User: The target is a transcriptional repressor from Candidatus Poseidoniales.

Target sequence: MSKPSAADQPRRRMTWQKRTIHDAVVDRHDHPTAQELHKELLHHGIGLATVYRNLAHLATEGHIQAVNHRGEIRYDCNMSEHAHASCTMCGALWDIPLPANVELTTSDQILSVEHVSLTLHGVCRNCTT

Starting minibinder: QFFEILPDENGEYVIVLTPYEGDLYMKVFVKKELAEEILDKLKELARELSKKYRVRLYIFNDDGSKKPLYEFVFEKQ

In silico complex, binder last:
């Protein structure tokens, strides 16, 4: 049975694709790309455009967030306040705790802070000898 | 860093815009059978974006293939 296109799908069928993609991205700490998720979901017959579309919906709904990391969009299910570490040698990206002594202040040009993004750039243990 | 994901209204393709190293990457994912039908529309959008950026347009089949069906460069206007 062929899967309907996103434009033609009943509300129930949109939900199964979104749920499938949601289940593939949650509880992960490896910050996958849409391409990596799509590869894992090939047996469901979900196209890459559909993966992107549903990831964008999940991000808009606040279930995940997306970051531009070295020219690729990577997805992060950790919605708590946290920071990232990025390896300048291999490009690995992982969650770290927000440093305890960081005070966040608003500027005159931001009326309220909706999100804080902090990334440490360095060389990971795997790239050091 | 800014990025955008632009689904089409009919759900046939998606456009992913990411800036990287001075270029704007415009990656489009679409079923191979439909790619030629939308090619001119995508080129027109890339040309419009090239008013502000050097644009690299890549059009991929919707199956995860790494090799694009089409690729173009639009120099900054």
């Amino acid at each position: 049975m062929s899967k309907p296109s996103a434009a033609d799908q009943p509300r129930r069928r949109m939900t199964w694709q979104k749920r499938t993609i949601h289940d593939a991205v949650v509880d992960r700490h490896d910050h996958p790309t849409a391409q990596e998720l799509h590869k894992e979901l090939l047996h469901h017959g979900i196209g890459l455009a559909t993966v992107y579309r549903n990831l964008a919906h999940l991000a808009t709904e606040g279930h995940i967030q997306a970051v531009n990391h070295r020219g690729e969009i990577r997805y992060d299910c950790n919605m708590s306040e946290h920071a990232h570490a990025s390896c300048t040698m291999c490009g690995a990206l992982w969650d770290i705790p927000l440093p305890a002594n960081v005070e966040l202040t608003t500027s005159d040009q931001i009326l309220s802070v909706e999100h804080v993004s902090l990334t440490l750039h360095g060389v990971c243990r795997n790239c050091t000898t | 860093q800014f990025f955008e994901i632009l689904p089409d209204e009919n759900g046939e393709y998606v456009i992913v815009l990411t800036p990287y190293e001075g270029d704007l990457y415009m990656k489009v994912f679409v079923k191979k059978e439909l790619a030629e039908e939308i090619l001119d529309k995508l080129k027109e959008l890339a040309r419009e974006l090239s008013k502000k950026y050097r644009v690299r347009l890549y059009i991929f089949n919707d199956d995860g293939s790494k090799k694009p069906l089409y690729e173009f460069v639009f120099e900054k206007q």

Model: Every structure and binding outcome here comes from computational prediction, not from measurement.

User: What happens on changing binder Phe29 to Asn?

Model: Phe29, on the third strand, rests against target Leu48 and Tyr52. The variant is a far poorer predicted binder than the starting design, which remains the reference. It cannot be placed reliably on the target, probably because a small polar amide cannot cover that hydrophobic patch.

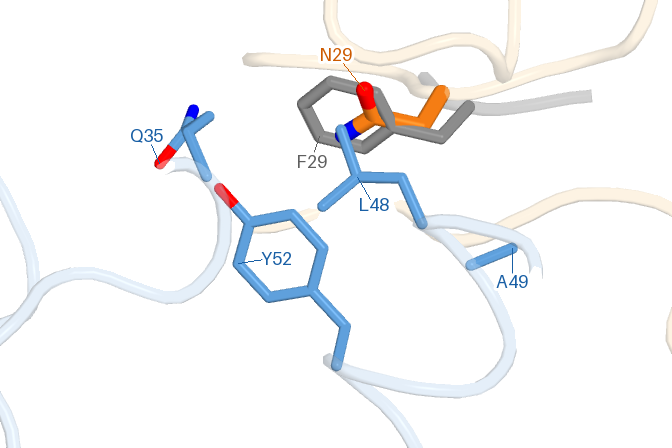
Binder Phe29 to Asn is shown with the old side chain gray, the new one orange, and target Gln35, Leu48, Ala49 and Tyr52 blue. The close-ups each come from a single predicted structure, whose polar contacts are dashed; the text follows the consensus of the predictions, so the two can differ.

User: What about Lys66 to Pro?

Model: Lys66 lies in a binder loop with no consistent target contact. Predicted binding is about the same, and the reference keeps lysine. Proline makes no steady contact either, suggesting that this spot outside the interface tolerates a stiffer backbone.

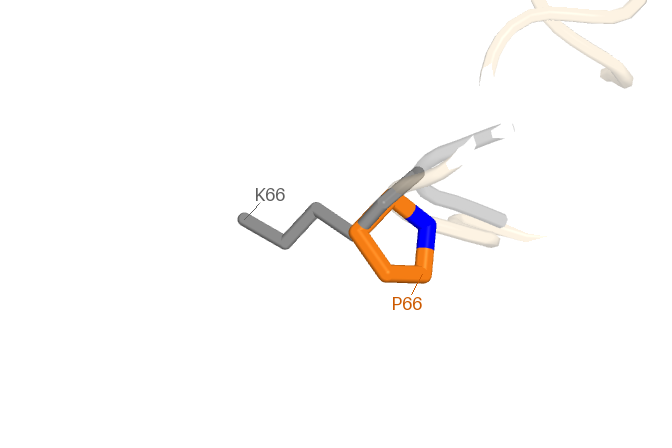
Binder Lys66 to Pro is shown, with no target residue near enough to draw.

User: And Tyr13 to Phe?

Model: Tyr13, in a loop, only grazes target Arg53. Removing its hydroxyl gives a poorer predicted binder, so tyrosine stays. Phenylalanine brushes target Ala49 instead, but such faint contacts do not explain the loss.

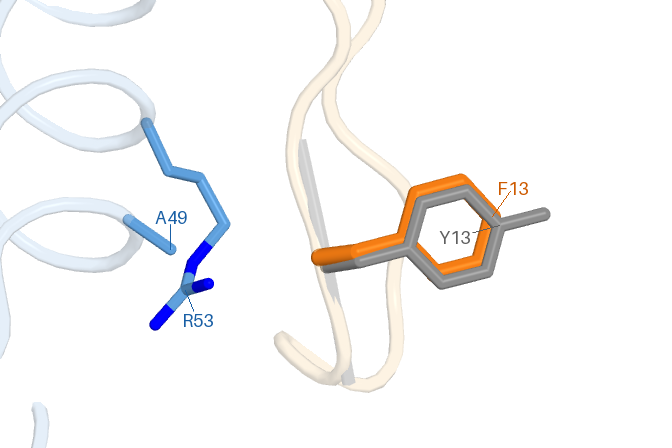
Binder Tyr13 to Phe appears beside target Ala49 and Arg53.

User: How does Gln1 to Phe fare?

Model: Gln1, at the binder's amino terminus, lies against target Asn68. This variant is a poorer predicted binder and is set aside. No dependable bound arrangement emerges; an exposed position beside an amide may suit polar glutamine better than an aromatic ring.

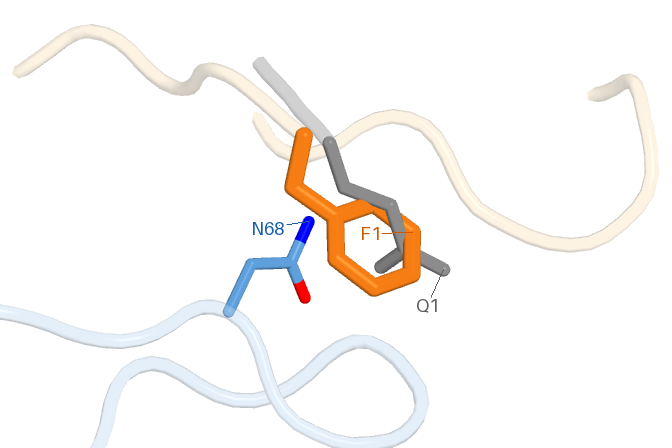
Binder Gln1 to Phe is drawn with target Asn68.

User: What does Val16 to Ile do?

Model: Val16, on the second strand, touches target Tyr52 and Ile73. With isoleucine, the design is a poorer predicted binder, so valine is retained. The variant's placement is uncertain. Both side chains are hydrophobic and beta-branched, which suggests that the extra carbon is hard to accommodate.

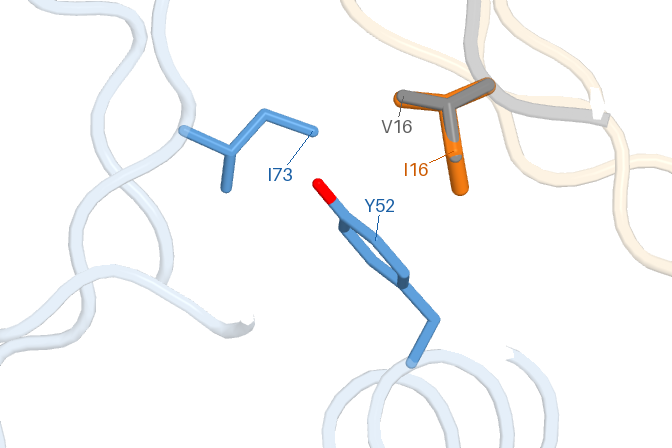
Binder Val16 to Ile is shown with target Tyr52 and Ile73.

User: What about Phe3 to His?

Model: Phe3, on the first strand, sits against target Ala66 and Ile73. The variant is a better predicted binder and becomes the reference. Histidine touches the same residues, so the contacts do not account for the gain. A smaller, more polar ring may better suit the edge of the target's sheet.

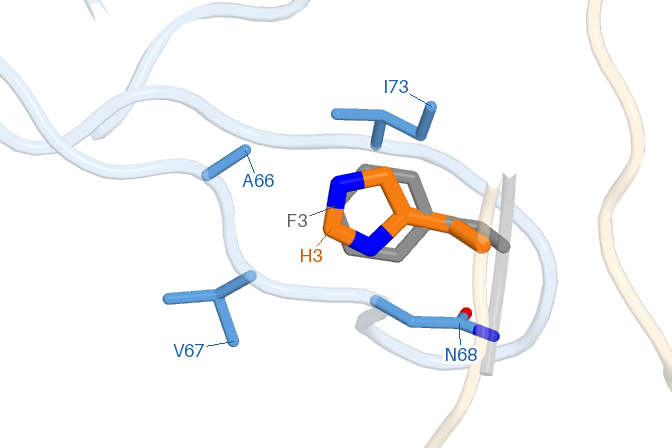
Binder Phe3 to His appears with target Ala66, Val67, Asn68 and Ile73.

User: With His3 in place, what comes of Tyr13 to Asp?

Model: In this reference, Tyr13 hydrogen-bonds through its backbone to target Arg53. Aspartate makes a much poorer predicted binder and is dropped. There is no reliable complex, although an acid near arginine might look attractive. Since phenylalanine also falls short, tyrosine's ring and hydroxyl may both help support this loop.

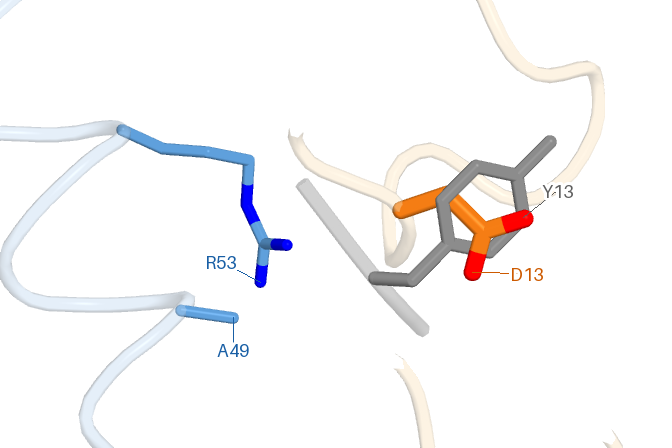
Binder Tyr13 to Asp is drawn with target Ala49 and Arg53.

User: And Phe29 to Trp?

Model: Phe29 now covers target Leu48, Ala49 and Tyr52. The result is a far poorer predicted binder, leaving the reference unchanged. The variant has no convincing position on the target. Taken with asparagine, this suggests that the patch needs a hydrophobic group of particular dimensions, and that an indole is too bulky.

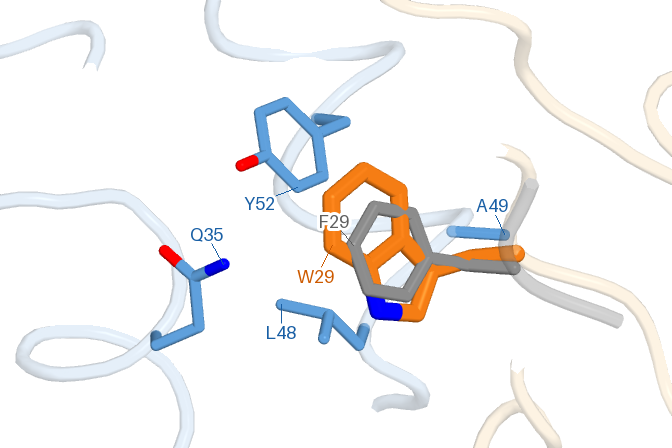
Binder Phe29 to Trp is shown with target Gln35, Leu48, Ala49 and Tyr52.

User: What follows from Asp62 to Val?

Model: Asp62, in a loop, nestles against target Gly47, Leu48 and Ala49. Its side chain hydrogen-bonds to the backbone of the latter two, and its own backbone bonds with that of Leu48. The variant is a much poorer predicted binder, so aspartate stays. No trustworthy bound structure results. The carboxylate probably caps the start of the target helix by accepting bonds from exposed NH groups, which valine's side chain cannot do.

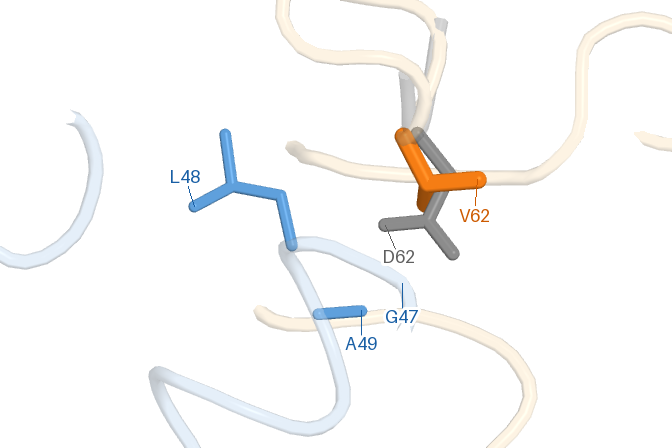
Binder Asp62 to Val is shown with target Gly47, Leu48 and Ala49, the variant superimposed on the reference pose.

User: How about Pro7 to Glu?

Model: Pro7, on the first strand, leans on target Arg53. Glutamate yields a better predicted binder, and this becomes the reference. It keeps that contact, adds a salt bridge to Arg53, and touches and hydrogen-bonds to target His57. These polar interactions likely outweigh the loss of packing between binder Asp62 and target Leu48.

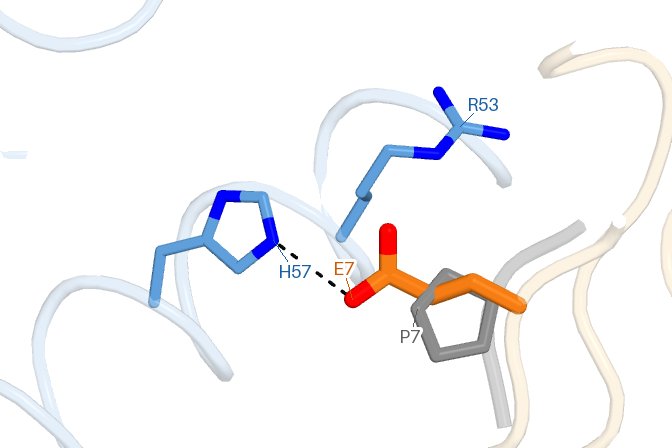
Binder Pro7 to Glu appears with target Arg53 and His57.

User: What if Ile5 to Val, Pro19 to Glu and Tyr25 to Leu come together?

Model: Ile5, on the first strand, touches target Ala56 and Ile73. Pro19, on the second, makes a backbone hydrogen bond to target Asn68, while Tyr25, on the third, has no steady contact. The combination is a better predicted binder, and all three substitutions enter the reference.

Val5 keeps only the Ala56 contact, Glu19 preserves the backbone bond, and Leu25 reaches target Gly71. Elsewhere, binder His3 gains a hydrogen bond to the backbone of target Ala66 and contact with Asn68, and binder Val14 meets target Arg53. The sheet may sit more snugly, but no single substitution can be credited.

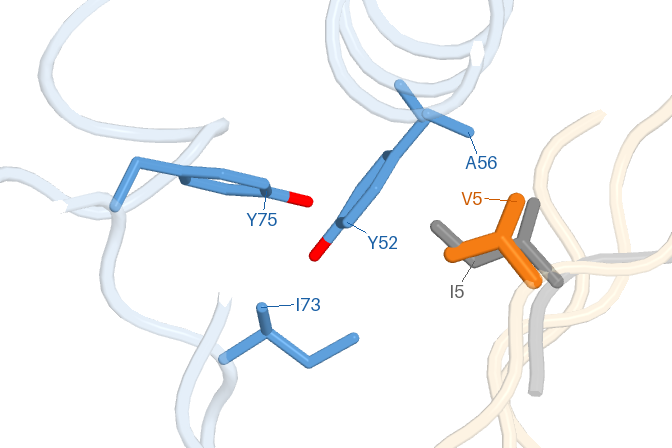
Binder Ile5 to Val is drawn with target Tyr52, Ala56, Ile73 and Tyr75.

User: And Val5 to Ile, Glu7 to Phe and Ile38 to Val together?

Model: Val5 touches target Ala56, Glu7 engages target Arg53 and His57, and Ile38, in the binder's helix, has no regular target contact. This set produces a poorer predicted binder and is not carried forward.

Ile5 meets target Tyr52 and Ile73, Phe7 lies against target Tyr52, Arg53 and Ala56, and Val38 stays out of the interface. Glutamate's salt bridge and hydrogen bond vanish, as do binder His3's bond to target Ala66 and the contacts of binder Gly11 and Val14 with Arg53. Hydrophobic packing seems not to repay these losses, though the individual effects cannot be separated.

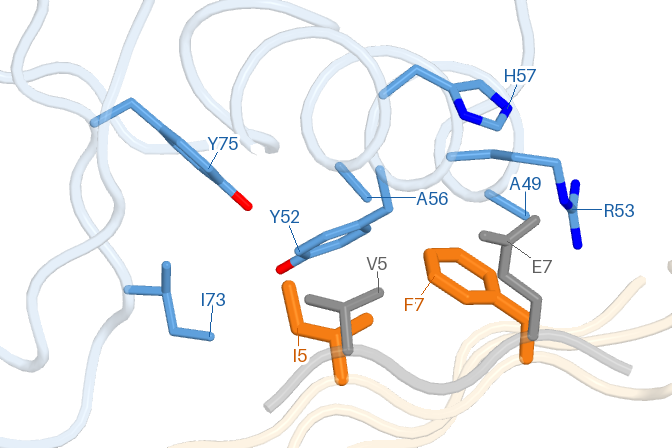
Binder Glu7 to Phe and Val5 to Ile appear with target residues including Tyr52, Arg53, Ala56, His57 and Ile73.

User: What does Val16 to Leu give?

Model: Val16 still contacts target Tyr52 and Ile73. A far poorer predicted binder results, and valine stays. Leucine touches only Tyr52, while binder Val14 loses contact with that ring. Binder His3 loses its bond to target Ala66 and its packing against Asn68, although binder Gln1 gains a hydrogen bond to Asn68. As with isoleucine, extra bulk may push neighboring residues out of place.

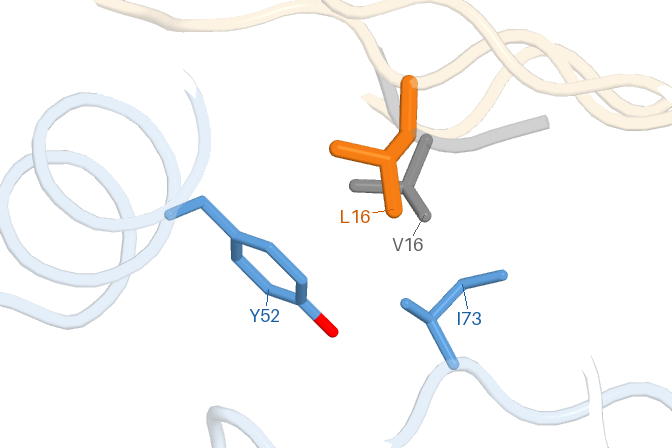
Binder Val16 to Leu is shown beside target Tyr52 and Ile73.

User: What about Glu19 to Lys?

Model: Glu19 uses its backbone to hydrogen-bond to target Asn68. The variant is a comparable predicted binder, so the reference keeps glutamate. Lysine makes the same bond, as does proline, which probably explains why reversing the charge matters so little.

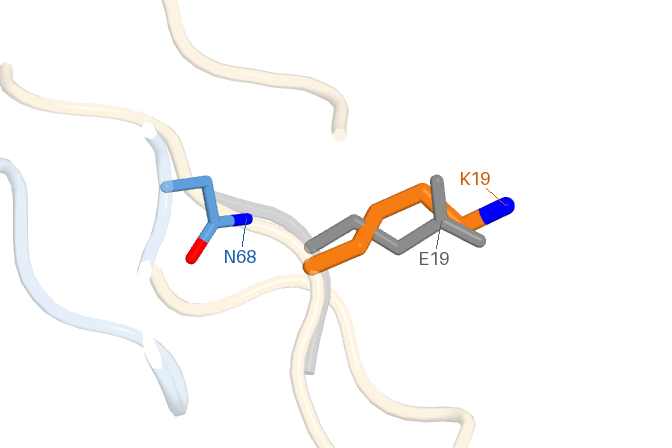
Binder Glu19 to Lys appears with target Asn68.

User: How does Gly11 to Val turn out?

Model: Gly11, in a loop, forms a backbone hydrogen bond to target Arg53. Valine makes the design a much poorer predicted binder and is not kept. It has no lasting target contact, and others disappear too: binder Glu7's packing against target His57, Val14's against Arg53, and Phe29's against Ala49. The loop may need a backbone shape that comes easily to glycine but strains valine.

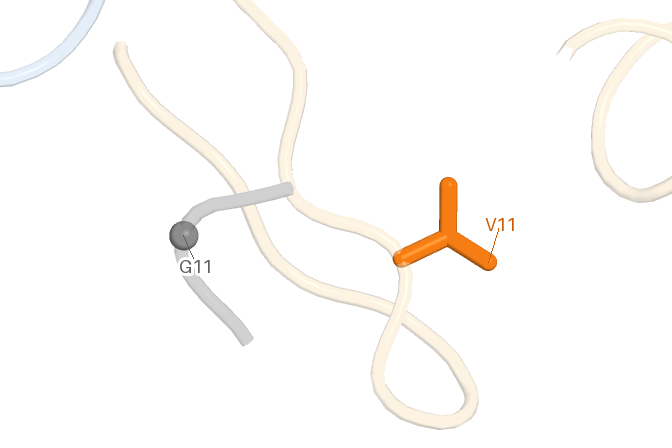
Binder Gly11 to Val is shown with the reference superimposed on the new pose and no target residue near enough to draw.

User: And Asp63 to Thr?

Model: Asp63, in a loop, just skims target His38. The variant is neither a better nor a poorer predicted binder, and the reference stands. Threonine skims His38 too, and binder Asp62 regains its packing against target Leu48. Position 63 appears too peripheral for this substitution to matter much.

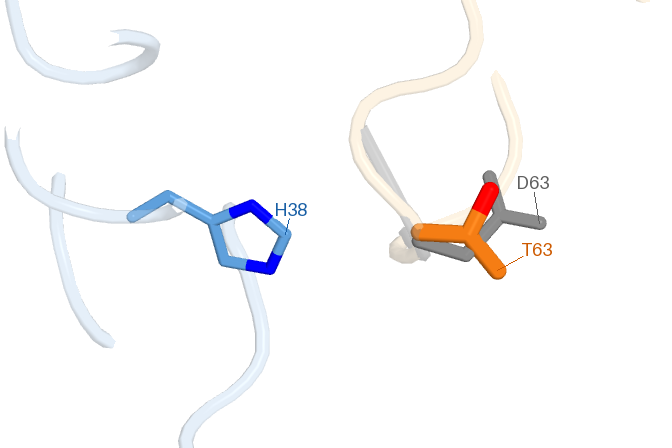
Binder Asp63 to Thr is drawn with target His38.

User: What happens with Phe2 to Tyr, Val16 to Trp and Thr18 to Leu?

Model: Phe2, near the terminus, makes a backbone hydrogen bond to target Asn68, and Val16 touches target Tyr52 and Ile73. Thr18, on the second strand, contacts target Asn68, Gly71 and Ile73 and hydrogen-bonds to Gly71's backbone. Together the substitutions give a far poorer predicted binder, and none is kept. The complex cannot be modelled with confidence. Tryptophan plausibly crowds position 16, and leucine lacks threonine's hydroxyl, but the blame cannot be apportioned.

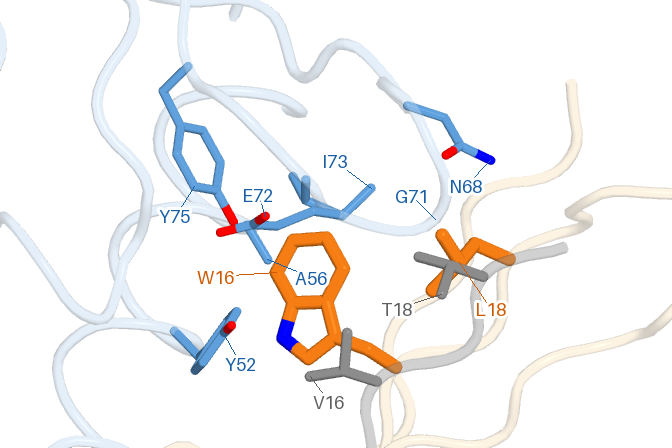
Binder Thr18 to Leu and Val16 to Trp appear with target residues including Tyr52, Asn68, Gly71 and Ile73.

User: Which design is best overall?

Model: It is the current reference, carrying Phe3 to His, Ile5 to Val, Pro7 to Glu, Pro19 to Glu and Tyr25 to Leu. It is a far better predicted binder than the start, with a confidently modelled interface.

Final sequence: QFHEVLEDENGEYVIVLTEYEGDLLMKVFVKKELAEEILDKLKELARELSKKYRVRLYIFNDDGSKKPLYEFVFEKQ

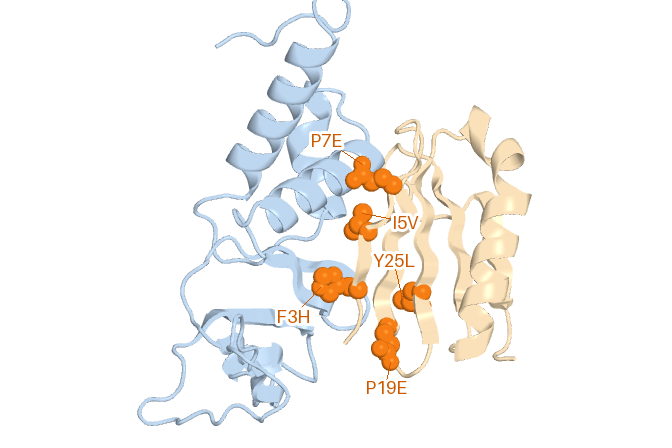
The whole final complex shows the target in pale blue and the binder in pale orange, with side chains that differ from the start as orange spheres.

User: What does this target want from a binder?

Model: The predictions favor a sheet with closely fitted hydrophobic side chains: binder Val14, Val16 and Phe29 over target Leu48, Ala49, Tyr52 and Ile73. Around these they favor polar partners, with binder Glu7 pairing with target Arg53 and His57, Asp62 bonding to the backbone of target Leu48 and Ala49, and His3 lying beside target Ala66. Binder Thr18 bonds to target Gly71, and Val5 and Leu25 add packing, though none of these is tested alone. Binder positions 19, 63 and 66 tolerate the substitutions tried.

The predictions also favor keeping Gln1, Gly11 and Tyr13 in the binder. They argue against enlarging Val16, swapping Phe29 for a small polar group or a bulkier ring, and giving up the carboxylate at position 7 or 62.